Mutating a minibinder against a LURP-one-related family protein

The binder covered a surface made largely of loops and rich in aromatic side chains on its target, a LURP-one-related family protein from Bacillota. All structures and outcomes here were predicted by a model, and experiments might show different effects on binding.

Target sequence: MTLYLQEELFSLDHFDIWDEDGNVKYQVERELFQFGRKLVVVDMQGREVCFVQHIPFSIPCAYELAVPGGSVRLDRQFSFFTQQYSIDQLGWEVSESFWNLDFSIIQAGRTVATIEKAFPAFHDRYRLEIADPKDELTALCVVLAIDVEAERHN

Starting design, a helical minibinder of 69 residues: SEDERLFRLYVAGAPPAELEAQRDRVVESARERGIVPPGVPHDELLEIVLRQLREYGIDYDEYVRRRAQ

Predicted complex (target, then binder):
Amino acid sequence: MTLYLQEELFSLDHFDIWDEDGNVKYQVERELFQFGRKLVVVDMQGREVCFVQHIPFSIPCAYELAVPGGSVRLDRQFSFFTQQYSIDQLGWEVSESFWNLDFSIIQAGRTVATIEKAFPAFHDRYRLEIADPKDELTALCVVLAIDVEAERHN
Amino acid sequence: SEDERLFRLYVAGAPPAELEAQRDRVVESARERGIVPPGVPHDELLEIVLRQLREYGIDYDEYVRRRAQ
């Protein structure tokens, strides 16, 4: 299954997540005035379906991903030239190239999701490809957490 | 990994010369793994490592000053 996201998410307080048919599937709200940095994902019925929040004092940094079925922890690893993360609770490994904005999420050698630039004419978007629909919200939250980290360092 | 070894050396208070050698090893490892573009000069990759160390809260210049007593 496929989701689309805009580039430069960290500069937006509100943004849409698009499905493969071009319809808005989720809306994301950045909560800048509460304790910590938090992104809340709302479906088109107005229901909060997940959130992402930076865990204070985590080293180098970590994020809570509150998804259906329970919260998981995304940890950034100490690495150079690539950004590396893991969700130990799921056996997920996530990496991003410093020079390419391509992400891979791997579980036990199998691809869970990939993120790549999509260039439909005159629309700068990222395409999030998710292998199993059950992982949709968790994979989306990983992408949003990486966006939260980029905001912290800009 | 070479990346983790560099952080361990900082935590252990290693001499600046040892840290410099390990920074070179981090760059060499990145080339061998193919995770940096071909043709980027070694010094430019080192500057990226120094910048990323600061993002982790490690100021190399301050570290060297403190140990050059």

At the start, binder helix 1 lay against target Phe78, Ser79 and Phe80, while helices 2 and 3 gathered around target Phe80 and Phe81. The binder loop joining those two helices reached target Trp99, and binder Tyr56 sat among target Pro60, Arg76 and Phe78. This design served as the first running best, and each step was made from, and compared with, the running best of the time.

Step 1. With R23F/E55N/R66G, the modelled interface improved. On binder helix 3, Glu55 had only grazed target His153, whereas Asn55 rested against it and made a backbone hydrogen bond; binder Ile58 also reached that histidine. Binder Phe23 had no lasting contact, and Gly66 just brushed target Phe57. Closer engagement of the histidine may have outweighed some lost packing around target Phe80, though no mutation was isolated. The variant became the running best.

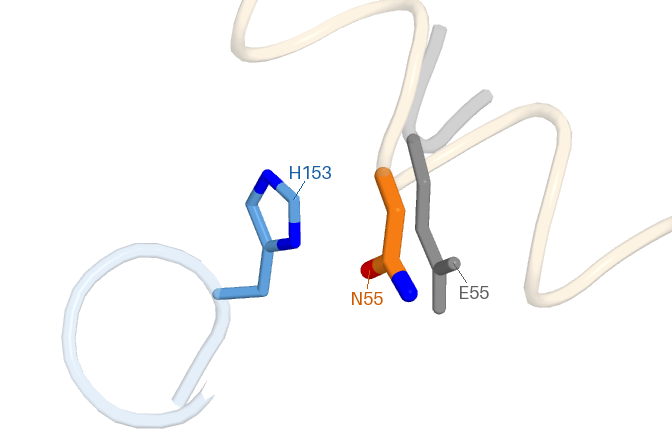
E55N beside target His153, with the old side chain in gray, the new one in orange and the target in blue. Dashes in these pictures mark polar contacts in a single prediction; the text counts only contacts that most of the models share.

Step 2. S1Q/V40A/Q52R came out behind in the prediction. Shortening binder loop residue Val40 removed its contact with target Trp99. Binder Arg52 gained a hydrogen bond to the backbone of target Phe80, but left target Phe98 and brought a positive charge near target Arg76. Repulsion and lost packing were both plausible costs, and the variant was dropped.

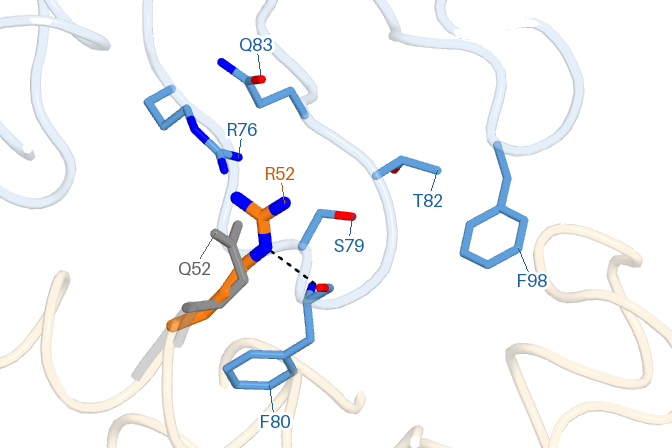
Q52R with target Arg76, Phe80 and Phe98.

Step 3. A30L/P37Y/L53M was predicted to impair binding severely and was discarded. In the running best, binder Ala30, Pro37 and Leu53 had touched target Phe81, Trp99 and Phe80, respectively. The variant could not be placed reliably on the target, so crowding by the larger leucine and tyrosine remained a guess.

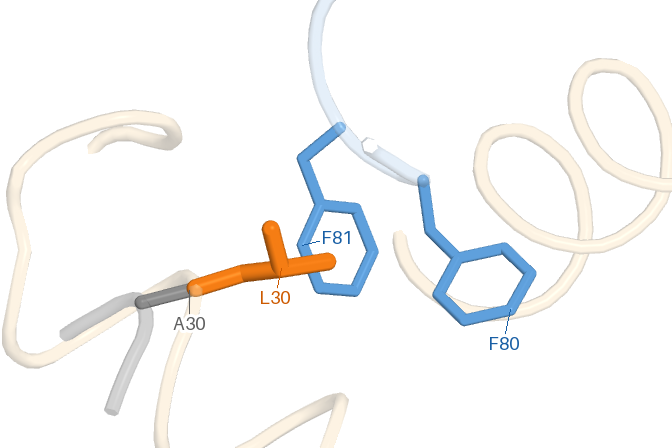
A30L, with the variant laid onto the earlier design's pose, near target Phe80 and Phe81.

Step 4. L6V/E44R/Y60V gave a far poorer predicted binder, with no dependable binding arrangement. Binder Leu6 had lain against target Phe80, and binder Tyr60 against target Ile59. Valine is shorter than either and is a weak helix former, so reach or helix stability may have suffered. None of the mutations was kept.

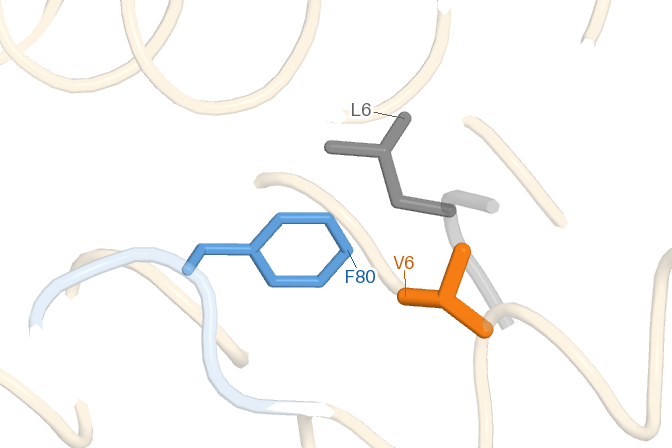
L6V next to target Phe80.

Step 5. D24A/L46Y/Y56F came out about level in the prediction. Binder positions 24 and 46 had no persistent target contact before or after. Binder Phe56 kept the ring's packing with target Pro60, Arg76, Phe78 and Phe80 but, lacking the hydroxyl, lost the hydrogen bonds to the backbone of target Gln77 and Ser79. This suggested that the hydroxyl added little net benefit. The running best was unchanged.

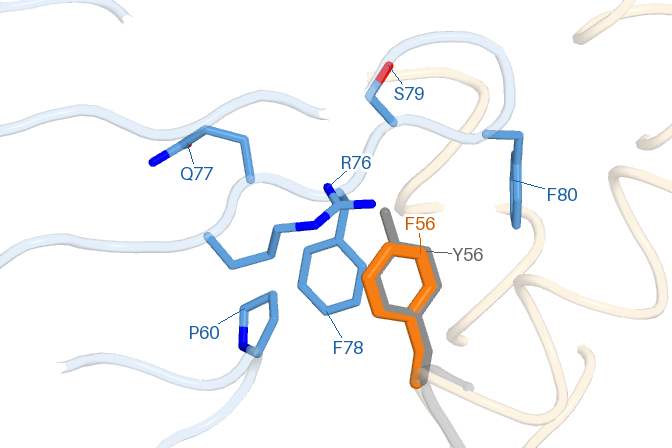
Y56F among target Pro60, Arg76, Gln77, Phe78, Ser79 and Phe80.

Step 6. Y56F/I58R/D61E was predicted to improve binding, and all three mutations were carried forward. On binder helix 3, Arg58 preserved the contact with target His153 and added a hydrogen bond to its backbone, while binder Asn55 lost its own. Binder Asp59 now touched target Cys61 and no longer sat near the like charge of target Glu149. Since Y56F had looked neutral and binder Glu61 made no regular contact, the long, hydrogen-donating arginine was a plausible but unproven contributor.

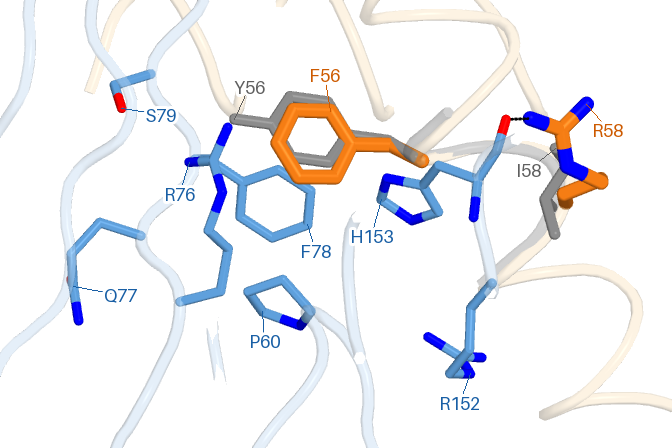
Y56F and I58R with target Pro60, Arg76, Phe78, Arg152 and His153.

Step 7. The modelled interface deteriorated sharply with N55I/F56Y/R58F, and no trustworthy complex emerged. Binder Asn55 and Arg58 had both met target His153, and phenylalanine could not supply an arginine's side-chain hydrogen bond. Making this polar edge hydrophobic may have been costly, although the restored tyrosine could not be excluded as a cause. The running best stood.

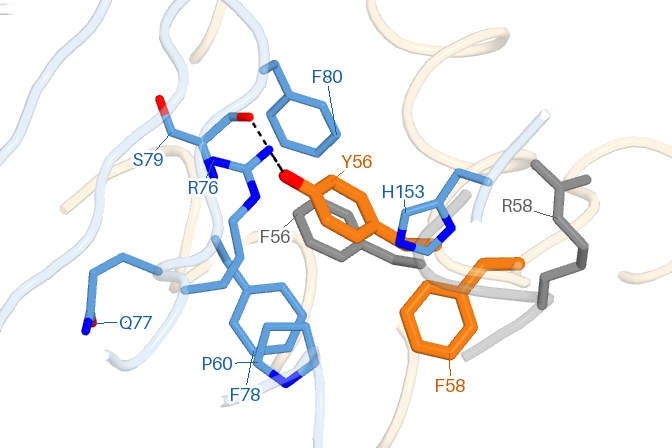
F56Y and R58F with target Arg76, Phe78, Phe80 and His153.

Step 8. E44W/L53Y/N55Q was expected to hurt and was set aside. Binder Trp44 replaced the glutamate's hydrogen bond to target Trp99 with packing, while binder Val36, Leu45 and Ile48 all lost touch with that residue. Binder Tyr53 only skimmed target Phe80, where leucine had fitted closely; binder Gln55 stayed on target His153. The bulkier rings seemed to disturb more packing than they supplied.

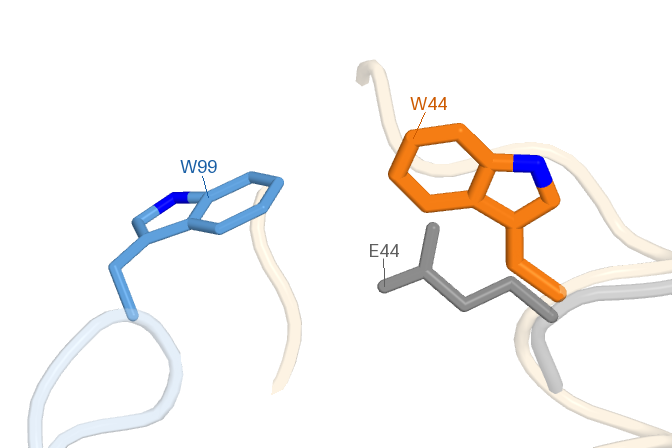
E44W beside target Trp99.

Step 9. S1Y/E44Q/Y63R came out far behind in the prediction. Binder Gln44 lost the hydrogen bond to target Trp99, and binder Tyr1 found no stable partner. Binder Arg63 still lay against target Phe57 and Ile59, but a charged group probably suited that hydrophobic patch less than a ring had. These modest contact changes did not fully explain the size of the loss. The variant was dropped.

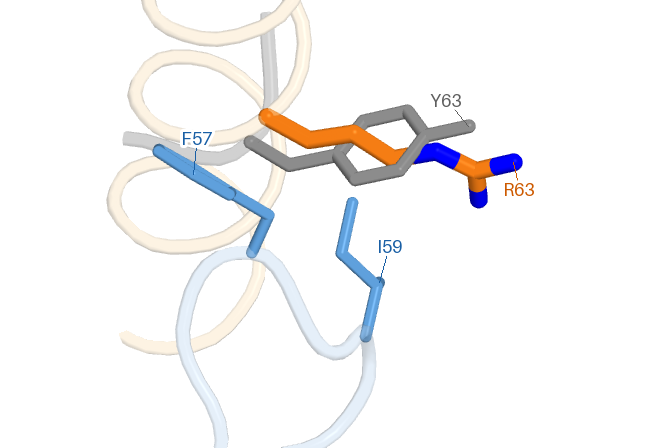
Y63R with target Phe57 and Ile59.

Step 10. F7Y/E44P/E62D made a poorer predicted binder and was not kept. Binder Tyr7 held on to target Phe78, and binder Asp62 retained the salt bridge with target Arg152. Pro44, on binder helix 3, gave up the hydrogen bond to target Trp99. Proline might also have strained the helix, since it lacks a backbone amide hydrogen.

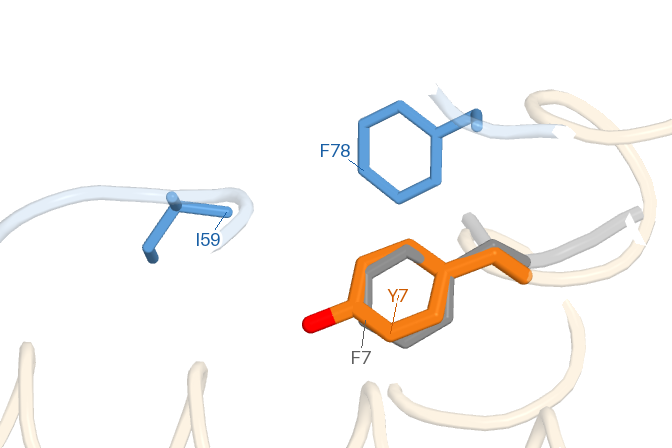
F7Y near target Ile59 and Phe78.

Step 11. With V27L/I48K/Y60F, the modelled interface improved greatly. Binder Phe60 settled against target Ile59, which the tyrosine had only grazed. Binder Leu27 stayed on target Phe81, now joined by binder Phe23, and binder Phe7 reached target Phe80. Binder Lys48 kept target Phe81 and Phe98, presumably through its hydrocarbon stem, but left target Trp99, as did binder Val36; the hydrogen bond from binder Glu44 also disappeared. Better hydrophobic packing elsewhere apparently outweighed these losses. The mutations shared the credit and entered the running best together.

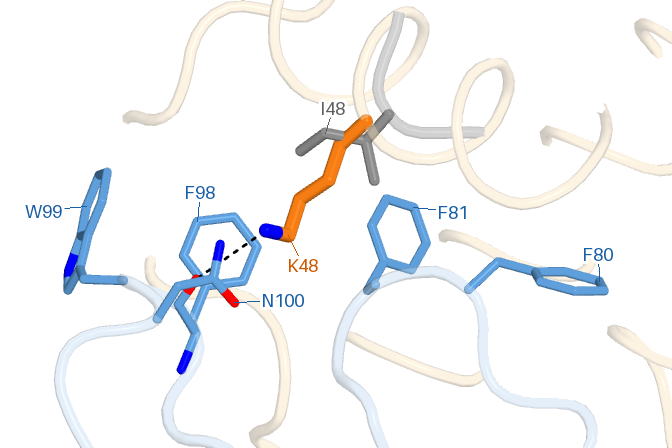
I48K with target Phe81, Phe98 and Trp99.

Step 12. L53I/F56Q/F60V was expected to hurt badly, and the model found no convincing placement. Binder Leu53, Phe56 and Phe60 had formed a hydrophobic stripe along helix 3, running from target Phe80 to target Ile59. Replacing its rings with a polar amide and a short branched side chain probably broke up that surface. The variant was discarded.

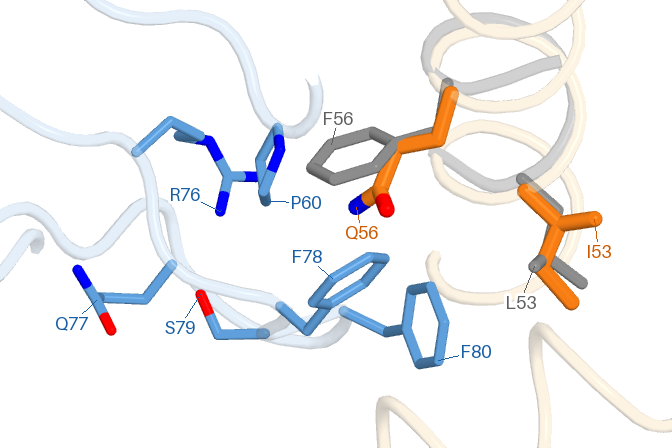
F56Q and L53I with target Pro60, Arg76, Phe78 and Phe80.

Step 13. S1N/F7M/F60N was predicted to impair binding strongly. Binder Met7 kept target Phe78 but lost the ring's contacts with target Ile59 and Phe80, and the small, polar Asn60 of the binder scarcely reached target Ile59. Contact at binder position 1 remained marginal. Uncovering the target's isoleucine from both helices was a likely cost, and the running best was retained.

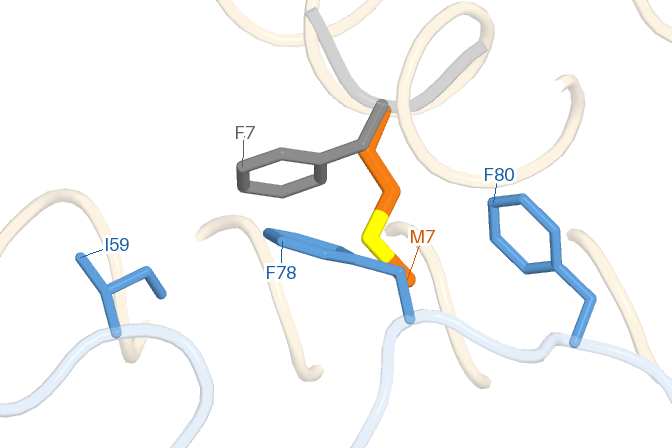
F7M beside target Ile59, Phe78 and Phe80.

Step 14. E4Q/L45Q/F56Y yielded a much poorer predicted binder. Binder Gln4 stayed on target Phe78, but binder Gln45 lost the leucine's contact with target Phe98. Binder Tyr56 hydrogen-bonded to target Arg76 and the backbone of target Gln77 and Ser79, while leaving target Pro60 and Phe78. The added hydrogen bonds apparently did not repay the lost hydrophobic packing. Nothing was carried forward.

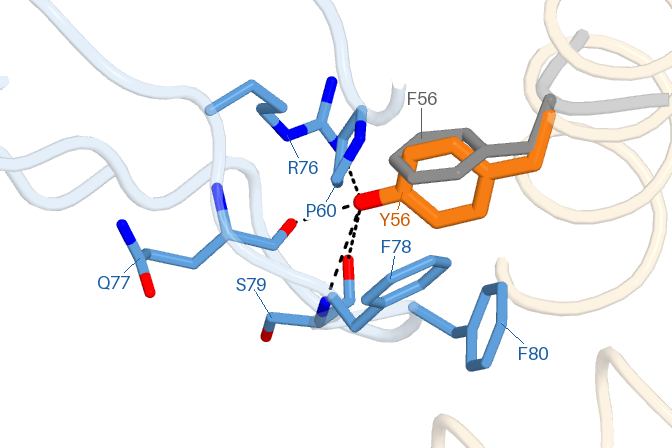
F56Y among target Pro60, Arg76, Gln77, Phe78 and Ser79.

Step 15. F23I/L27S/F56E fell far behind in the prediction, leaving the binder's position uncertain. Phe23 and Leu27 on binder helix 2 had both covered target Phe81, and smaller side chains may have exposed it. Binder Glu56 would also have put a charge into a largely hydrophobic site, albeit near target Arg76. The variant was dropped.

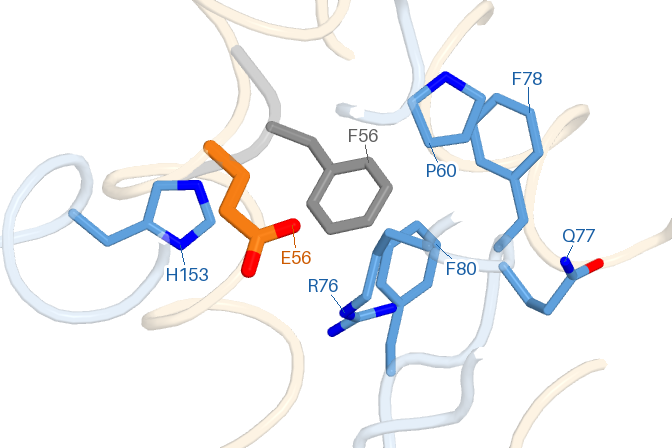
F56E, with the variant overlaid on the earlier design's pose, among target Pro60, Arg76, Phe78 and Phe80.

Step 16. After D3Y/F7L/D59Q, the modelled interface deteriorated greatly, and no reliable new contacts could be read. Binder Asp3 had hydrogen-bonded to the backbone of target Phe80, while binder Asp59 had formed a salt bridge with target Arg152 and a hydrogen bond with target His153. Removing both carboxylates along with the ring of binder Phe7 probably loosened several anchors at once. The running best stood.

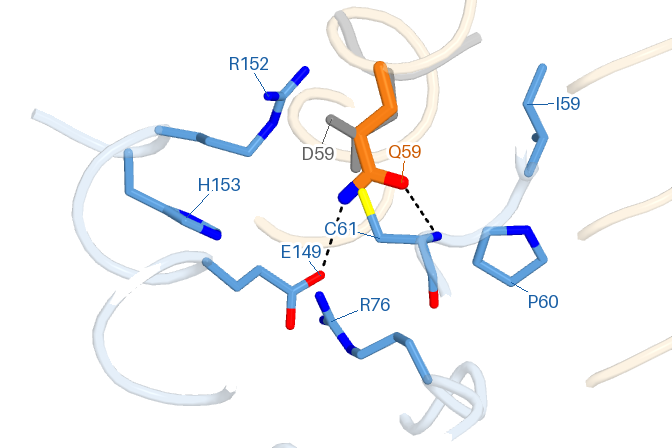
D59Q with target Cys61, Glu149, Arg152 and His153.

Step 17. L45Y/K48R/R58Q was expected to hurt a great deal and was not kept. Binder Tyr45 retained the leucine's partners, binder Arg48 bonded to the backbone of target Phe81 and Phe98, and binder Gln58 bonded to the target backbone at Arg152 instead of His153. However, binder Arg48 no longer lay against target Phe81, binder Phe60 left target Ile59, and binder Asp59 approached the like charge of target Glu149. Those changes may have outweighed the new bonds.

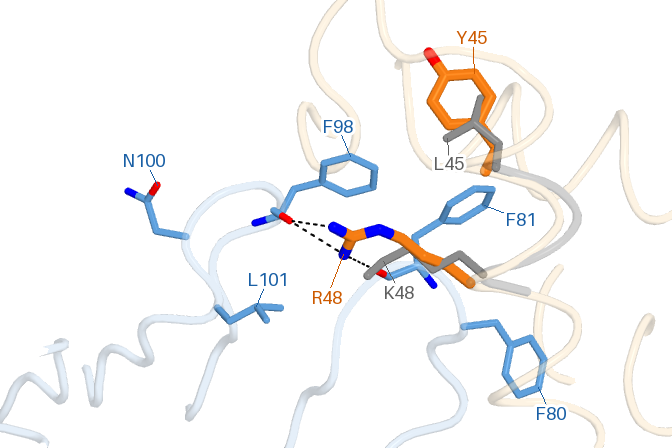
K48R and L45Y with target Phe80, Phe81 and Phe98.

Step 18. A30I/F56P/F60L was a far poorer predicted binder, without a credible docked structure. Proline removed the binder ring that had sat among target Pro60, Arg76, Phe78 and Phe80, and probably distorted helix 3. Binder Ile30 may have crowded target Phe81, and binder Leu60 may have covered target Ile59 less well. The variant was discarded.

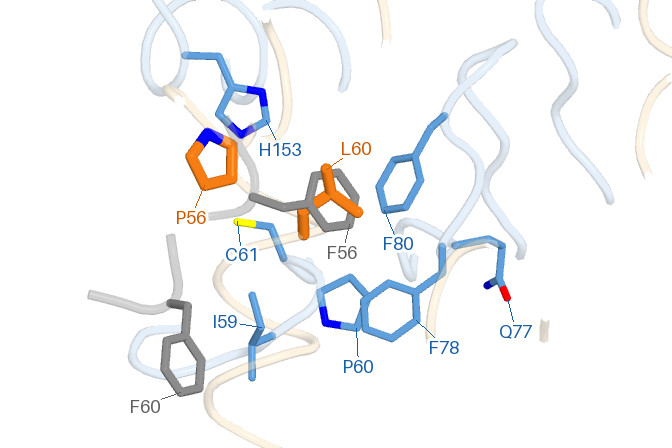
F56P and F60L, with the variant laid onto the earlier design's pose, near target Ile59, Pro60, Phe78 and Phe80.

The overall best was the design from step 11, carrying R23F/V27L/I48K/E55N/Y56F/I58R/Y60F/D61E/R66G. It was a far better predicted binder than the start, and its interface was modelled with confidence.

Final sequence: SEDERLFRLYVAGAPPAELEAQFDRVLESARERGIVPPGVPHDELLEKVLRQLRNFGRDFEEYVRGRAQ

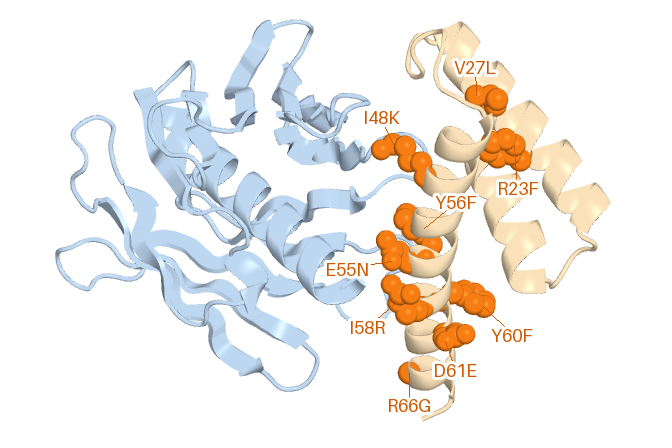
The whole final complex, with the target in pale blue, the binder in pale orange and the side chains that differ from the start as orange spheres.

Against this target, the predictions favored a continuous hydrophobic surface around the loop residues, although mutations always came in groups and each positional preference was an inference. Binder positions 7, 56 and 60 did best as phenylalanine, together covering target Ile59, Pro60, Phe78 and Phe80, with binder Tyr63 extending the cover to target Phe57. Target Phe81 was enclosed by binder Phe23, Leu27, a small Ala30, Leu45, Val49 and Lys48. Binder Leu53 met target Phe80, and the compact binder loop residues Pro37 and Val40 covered target Phe98 and Trp99.

At the edges, the predictions favored matched polar groups: binder Asp3 for the backbone of target Phe80, binder Asn55 and Arg58 for target His153, and acidic side chains at binder positions 59 and 62 for target Arg152. They disfavored variants that removed the central rings, enlarged binder positions 30 or 53, put proline in helix 3, placed like charges near target Arg76 or Glu149, or gained hydrogen bonds at the expense of the central hydrophobic packing.